The target was a DUF4864 domain-containing protein from Hyphomicrobiales. Its binding site combined an exposed beta strand with neighboring helices and loops, and its partner was a 78-residue minibinder. Every structure here was modeled, so read each effect on binding as a prediction rather than a measurement.

Target sequence: MPRLPELRRLALSILLIAPLHAAPARAQEPVEMSQTVIESQIKSFLRGDIEGAYALAAPSIRQIFPTVEKFGAMVRSGYGPVYRPGNYAFGRSRETAGGGVIQEVLIAGPDGQDYTAIYDMERQPDGTMKIRGVSLIRQALPQT

Starting binder: SLLEIYKFLKKYVEEEVAEEIMDFIEEALEKAGDGEYSGNFQKEDIYVQIIIDEDGFLDIWVLNKKTKKEYSKRVKVR

Backbone model:
């Protein structure tokens, strides 16, 4: 099983980026729903509710990781900053074909390293959003 | 090396899928630079997870969703 190297400091530095939306009547439904789902999954991880976090994963992910235990092991091994985030903030977002969303999340890892998580959000037939995938990138700081 | 990963992939996936996985890995390496990357790729019955650490090692995990077989490898790539 792949392992993420030990997470190291840095404080989340900047930026609450409010989503740009055209009007209140348009309500950033896909983006707002996506952010709510991401927050819900983060909160589930932090309280040890891996089953709750698993329920927010898209069907394709649940098919790949068919038990809560396998899903949890994958998240712990490759996505530590998502599993045990410090502060986090939503960054840029973009709607995709089929009603999906790509959502950037700036995350302080447990050892103080800053990460960018890119959530691939899938719209379900019932209109809800689920997490289809996450990429995690350690943001390099300028060295001296 | 990337060649080692490609040879590994060809053992378990069709060539077209292996080539797409290599494109994914090359993009991940570009995004990581000297840093780290974790991410996933899937096509057809194949799911892939990779981790690139700060020391330049790539860990790759491949699942065939139909057969349930798993394959993994760790290779220095930068």
């Amino acid at each position: 099983m792949p392992r993420l190297p030990e997470l190291r400091r840095l404080a989340l530095s900047i930026l609450l980026i409010a989503p740009l939306h055209a009007a209140p009547a348009r309500a950033q439904e896909p983006v707002e729903m996506s952010q709510t789902v991401i927050e819900s999954q983060i909160k589930s991880f932090l309280r040890g509710d891996i089953e709750g976090a698993y329920a927010l994963a898209a069907p394709s992910i649940r098919q790949i990781f068919p038990t809560v235990e396998k899903f949890g092991a994958m998240v712990r091994s490759g996505y530590g900053p998502v599993y045990r985030p410090g502060n986090y903030a939503f960054g840029r977002s973009r709607e995709t074909a089929g009603g999906g969303v790509i959502q950037e999340v700036l995350i302080a890892g447990p050892d103080g390293q800053d990460y960018t998580a890119i959530y691939d959000m899938e719209r379900q037939p019932d209109g809800t959003m689920k997490i289809r995938g996450v990429s995690l990138i350690r943001q390099a700081l300028p060295q001296t | 090396s990337l060649l080692e990963i490609y040879k590994f992939l060809k053992k378990y996936v069709e060539e077209e899928v292996a080539e797409e996985i290599m494109d994914f890995i090359e993009e991940a390496l570009e995004k990581a630079g000297d840093g780290e990357y974790s991410g996933n790729f899937q096509k057809e019955d194949i799911y892939v997870q990779i981790i690139i650490d700060e020391d330049g090692f790539l860990d790759i995990w491949v699942l065939n969703k139909k057969t349930k077989k798993e394959y993994s490898k760790r290779v220095k790539v930068r």

The binder's first strand paired with the target's, through backbone hydrogen bonds from binder E36 and S38 to target R138 and L136. Its second and third strands lay against target I64, F65 and G78. Each trial changed the current lead, initially this starting design, and was compared with it.

Trial 1 swapped Y to Q at position 47, and what it produced was much weaker predicted binding. On the binder's second strand, Y47 had rested against target I64 and F65. Glutamine is polar and lacks a ring, so it probably covered this hydrophobic patch poorly, and no reliable binding pose emerged.

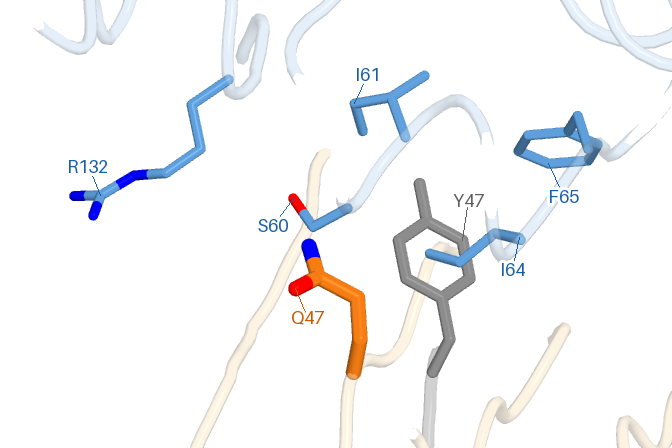
Y to Q at position 47, with the old side chain in gray, the new one in orange, and target residues including I61, I64 and F65 in blue. The close-ups each come from a single predicted structure, whose polar contacts are dashed; only those that persist from model to model count as bonds in the text.

In trial 2, K to F at position 65 made the predicted interaction far weaker than the current lead's. Binder K65 had leaned on target I64 from a loop. Phenylalanine might seem a natural partner for isoleucine, but the variant could not be placed with confidence, and the contacts did not reveal why.

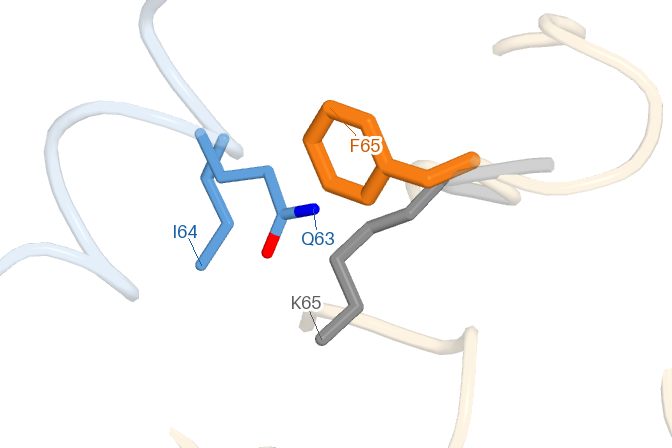
K to F at position 65, overlaid on the earlier pose beside target Q63 and I64.

Trial 3 combined S to Q at position 38, Q to Y at position 49, I to F at position 51 and E to I at position 70. The changes seemed to hurt predicted binding badly. Binder S38 had hydrogen-bonded to target G78 and L136, and binder I51 had also met G78, while Q49 only grazed the target and E70 had no stable contact. Larger side chains may have crowded this area, but the pose was uncertain and no single swap could be blamed.

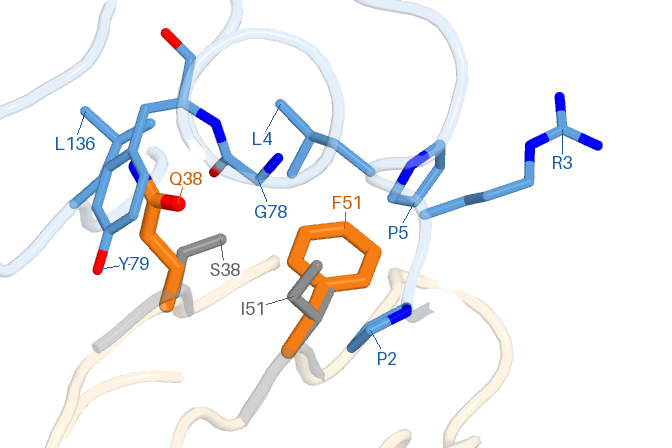
S to Q at position 38 and I to F at position 51, overlaid on the earlier pose with target G78, Y79 and L136.

What trial 4 produced, with I to W at position 51 and D to W at position 59, was much weaker modeled binding. Binder I51 had sat against target G78, whereas D59, on the binder's third strand, had no lasting contact. The complex became poorly defined, perhaps because one or both bulky rings lacked room.

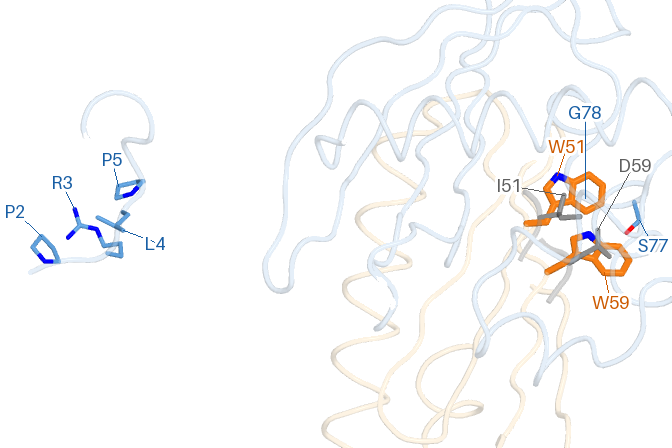
I to W at position 51 and D to W at position 59, with target residues including S77 and G78.

In trial 5, S to F at position 38 made the computed interaction far weaker. Binder S38 had nestled against target Y79 and hydrogen-bonded to the backbone of G78. Phenylalanine removed the hydroxyl and added a large ring where the strands paired, either of which could explain why no convincing pose remained.

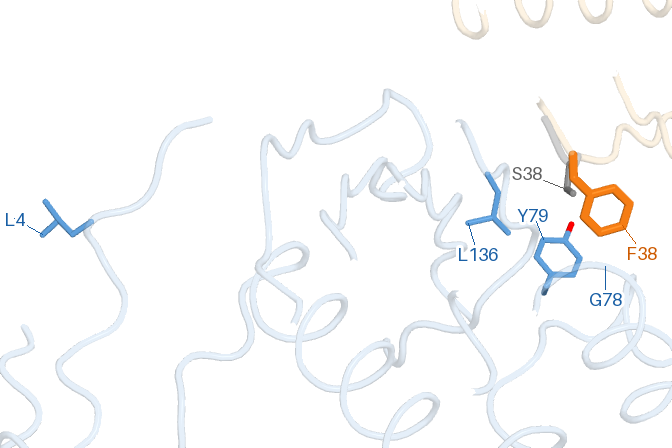
S to F at position 38, near target G78, Y79 and L136.

The swap in trial 6, G to L at position 35, seemed to hurt predicted binding severely. Binder G35, in the loop before the first strand, had only brushed target R138, yet without it the model found no dependable arrangement. Glycine can adopt backbone shapes that other residues resist, and this loop may have needed one.

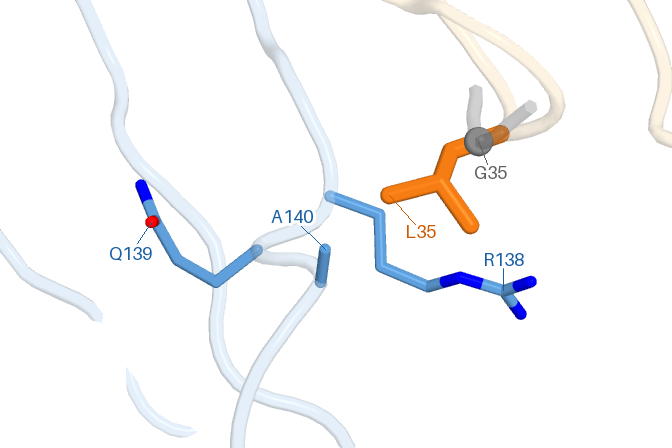
G to L at position 35, near target R138, Q139 and A140.

Trial 7 swapped Q to L at position 49, producing tighter predicted binding. On the binder's second strand, Q49 had skimmed target M74 and Y79, whereas leucine settled against Y79. A nonpolar side chain plausibly suited the methionine and aromatic ring better than an amide did. Although binder E36 now lay near the similarly charged target D111, this design became the current lead.

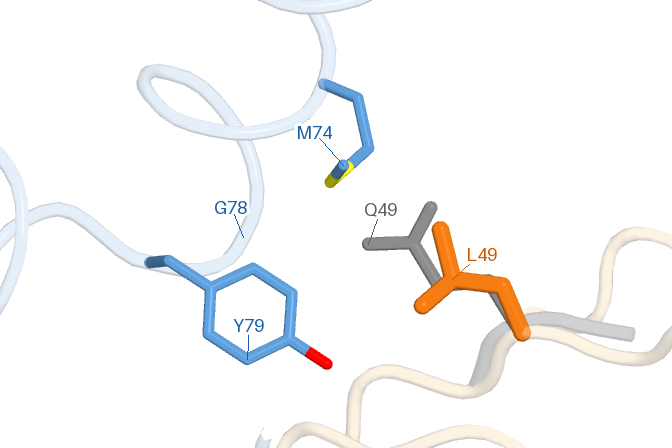
Q to L at position 49, near target M74, G78 and Y79.

Trial 8 repeated Y to Q at position 47, which made the predicted interaction far weaker than the current lead's. Binder Y47 had still covered target I64 and F65, and its removal again left the pose unresolved. Binder L49 apparently could not compensate for the missing ring.

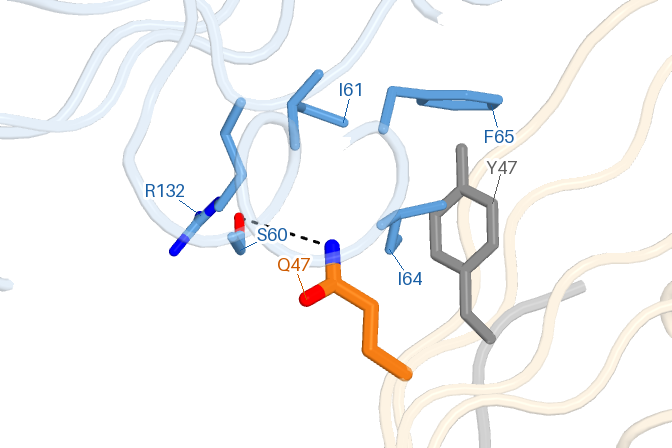
Y to Q at position 47, with target S60, I61, I64, F65 and R132.

Trial 9 paired K to E at position 31 with G to Q at position 35, which seemed to hurt modeled binding greatly. From the binder's second helix, K31 had lain against target I137, while binder G35 lightly touched R138 and A140. No trustworthy pose remained. Given trial 6, losing glycine may have been enough, but the charge reversal was not tested alone.

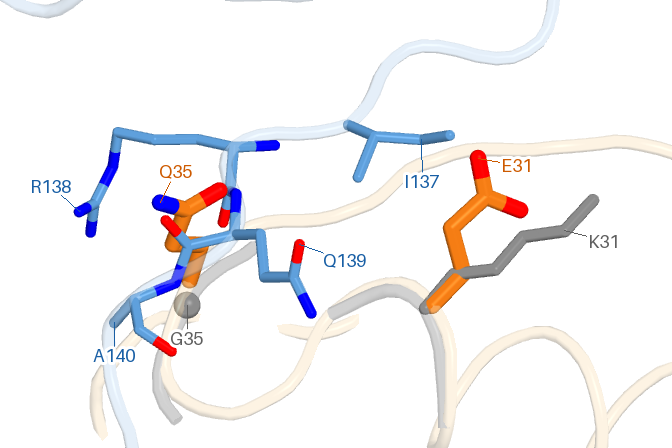
K to E at position 31 and G to Q at position 35, overlaid on the earlier pose along target I137 to A140.

What trial 10 produced, with A to G at position 32 and E to D at position 36, was far weaker predicted binding. Binder A32 had made only glancing contacts, but E36 had formed a salt bridge with target R138 and a hydrogen bond with Y115. Aspartate keeps the charge with less reach, and glycine can loosen a helix. Either might explain why the binder's placement became uncertain.

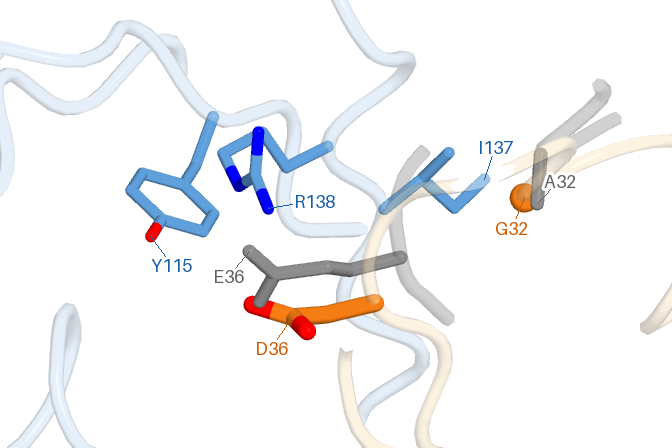
A to G at position 32 and E to D at position 36, with target Y115, I137 and R138.

In trial 11, Y to N at position 37 made the modeled interaction much weaker. On the binder's first strand, Y37 had laid its ring against target I137. Small, polar asparagine probably could not replace that surface, and the variant had no well-defined pose.

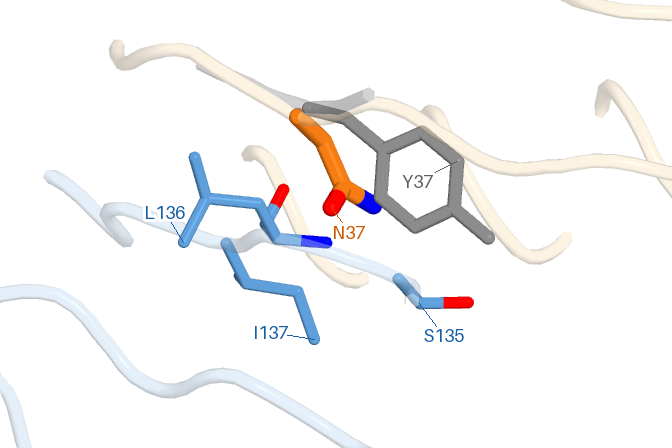
Y to N at position 37, overlaid on the earlier pose beside target S135, L136 and I137.

The swap in trial 12, Y to W at position 37, also seemed to hurt predicted binding sharply. Tyrosine's contact with target I137 gave way to an unreliable pose even though the side chain stayed aromatic. Together with trial 11, this suggested that ring size and shape mattered.

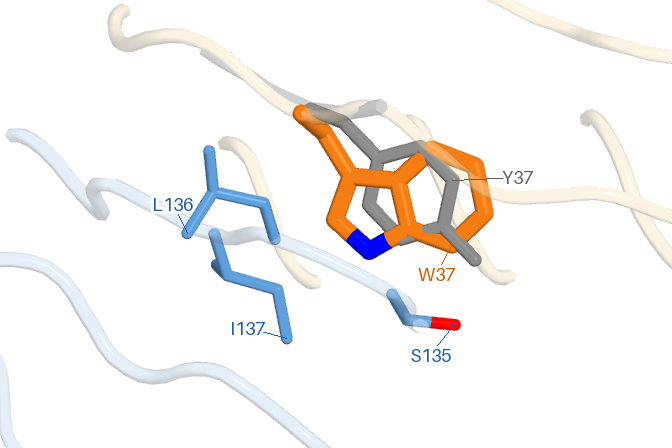
Y to W at position 37, overlaid on the earlier pose beside target S135, L136 and I137.

Trial 13 swapped D to N at position 34, and what it produced was tighter computed binding. In the binder's loop, D34 had grazed target A140 and Q143, and N34 touched A140, L141 and P142 just as lightly. Removing a negative charge may have suited these nonpolar neighbors, though such faint contacts did not establish a cause. N34 joined L49 in the current lead.

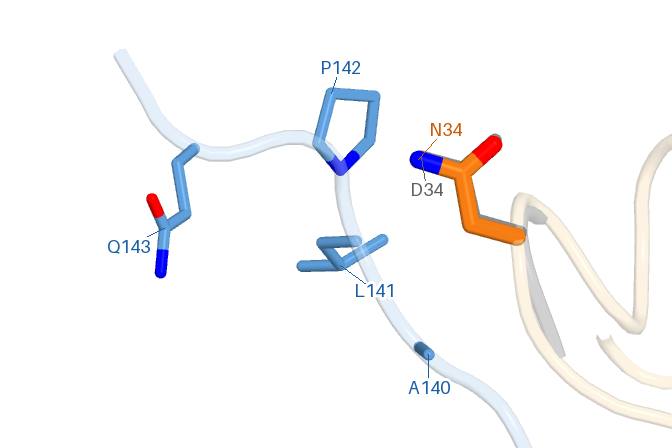
D to N at position 34, near target A140, L141, P142 and Q143.

Trial 14 combined K to I at position 31, Y to F at position 37, W to F at position 61 and L to F at position 63. Relative to the current lead, they made the predicted interaction stronger. Binder I31 kept lysine's contact with target I137 and its backbone hydrogen bond to Q139, while binder F37 met S135 as well as I137. On the binder's third strand, F61 retained target F65 but lost I64, which F63 continued to cover. These nonpolar side chains may have fitted the two hydrophobic patches better. None could be credited alone, and all four were carried forward.

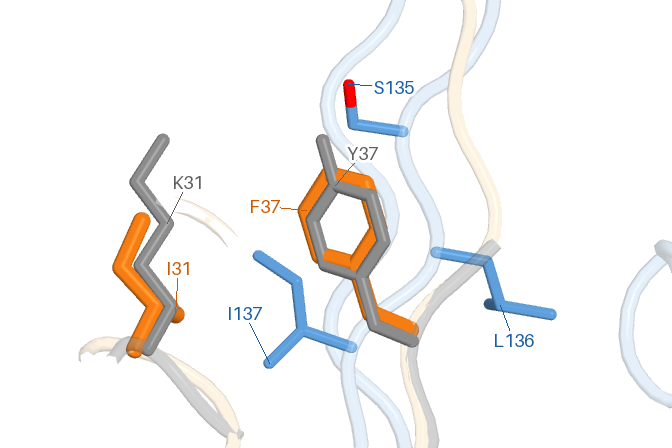
K to I at position 31 and Y to F at position 37, with target S135, L136 and I137.

The swap in trial 15, G to T at position 39, seemed to do essentially nothing to predicted binding. Where glycine had made only light contact, threonine hydrogen-bonded to target S135, and binder N40 gained a bond to the backbone of V134. However, binder A32 lost its backbone bond with target A140, and binder F37 lost its packing against S135. Gains and losses may have canceled, and the current lead kept G39.

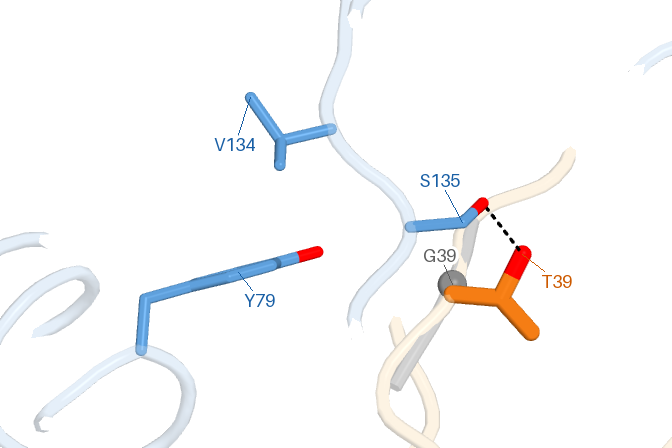
G to T at position 39, with the old binder overlaid on the new pose near target Y79, V134 and S135.

What trial 16 produced, with G to K at position 35, was much weaker predicted binding. Glycine had skimmed target R138, but lysine pressed against it, bringing positive charges together. Binder I31 and A32 lost their backbone bonds to target Q139 and A140, although binder Q42 gained a hydrogen bond to S60. Repulsion may have contributed, but uncharged leucine had also fared badly here, suggesting a need for glycine itself.

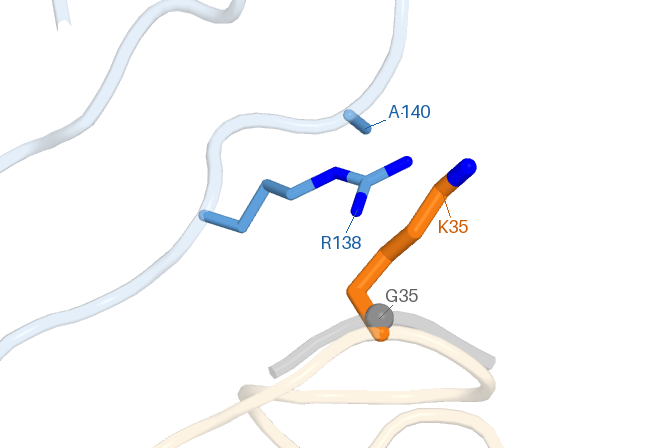
G to K at position 35, near target R138 and A140.

Trial 17 brought together G to Q at position 35, E to D at position 36, S to M at position 38 and G to Q at position 39. They made the computed interaction far weaker than the current lead's. Binder E36 had engaged target Y115 and R138, and binder S38 had met G78, Y79 and L136, while both glycines made faint contact. No credible pose survived. The swaps may have disrupted strand pairing, though their effects could not be separated.

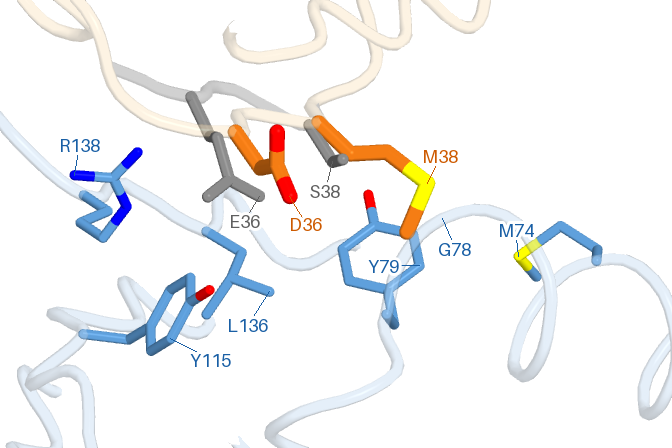
E to D at position 36 and S to M at position 38, overlaid on the earlier pose with target G78, Y79, Y115 and R138.

Trial 18 paired S to T at position 38 with Q to Y at position 42, and the changes seemed to help predicted binding. Threonine preserved serine's hydrogen bonds and added packing against target G78. Binder Q42 had only brushed the target, whereas tyrosine lay against target R132 and hydrogen-bonded to its backbone and to S60. Binder N40 also gained a bond to target V134, and binder Y47 reached I61. Either swap could have supplied the benefit, and both entered the current lead.

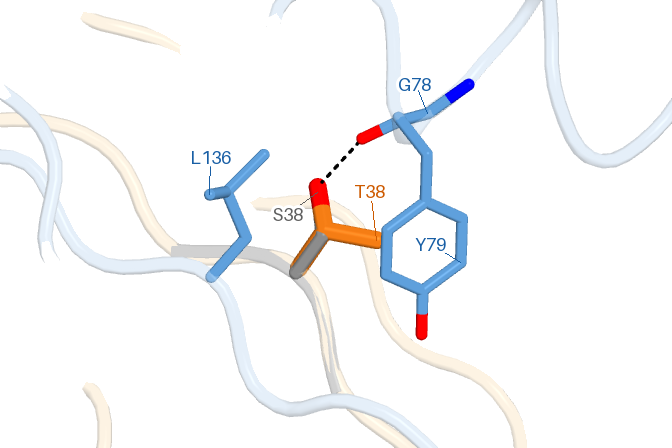
S to T at position 38, with the old binder overlaid on the new pose near target G78, Y79 and L136.

Trial 19 swapped E to D at position 27, producing essentially unaltered predicted binding. Neither side chain made lasting contact with the target from the binder's second helix, so shortening it presumably mattered little. The current lead kept E27.

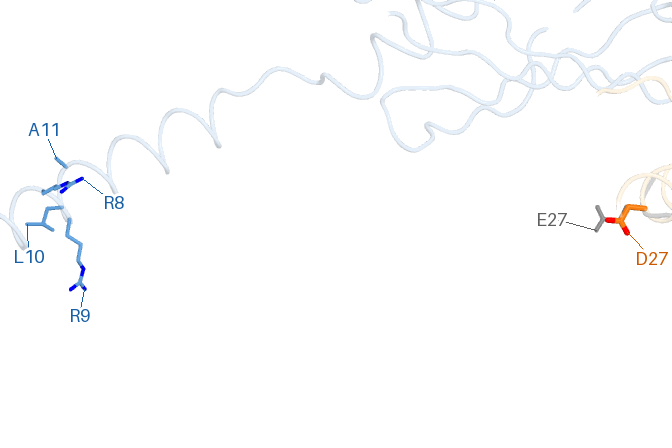
E to D at position 27, with target R8, R9, L10 and A11.

The best design overall came from trial 18 and was predicted to bind far better than the start, with a confidently modeled interface. It carried the new residues I31, N34, F37, T38, Y42, L49, F61 and F63.

Final binder: SLLEIYKFLKKYVEEEVAEEIMDFIEEALEIAGNGEFTGNFYKEDIYVLIIIDEDGFLDIFVFNKKTKKEYSKRVKVR

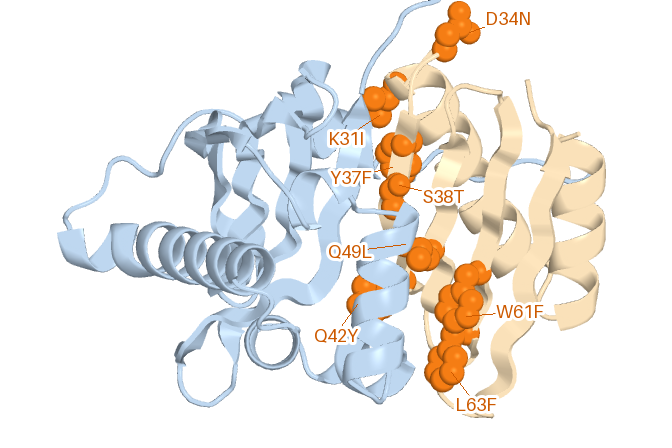
The final complex, with the target in pale blue, the binder in pale orange and side chains that differ from the start as orange spheres.

For this target, the predictions favored a binder strand paired with target L136 and R138, carrying closely fitted side chains. That meant glutamate at position 36 to reach target Y115 and R138, phenylalanine or tyrosine at 37 against I137, and a small hydroxyl-bearing residue at 38 beside G78 and Y79. Tyrosine at 42, favored together with threonine at 38, extended the interface to target S60 and R132. In the preceding binder loop, the models preferred neutral asparagine at 34 and glycine at 35.

Around that strand, they favored hydrophobic cover: leucine at 49 on target M74 and Y79, and tyrosine at 47 on I61, I64 and F65. Isoleucine at 31 and phenylalanines at 61 and 63 were supported only as part of a group. The predictions argued against replacing binder G35, putting bulk at 38, using asparagine or tryptophan at 37, trading the ring at 47 for glutamine, or replacing the loop's K65 with phenylalanine.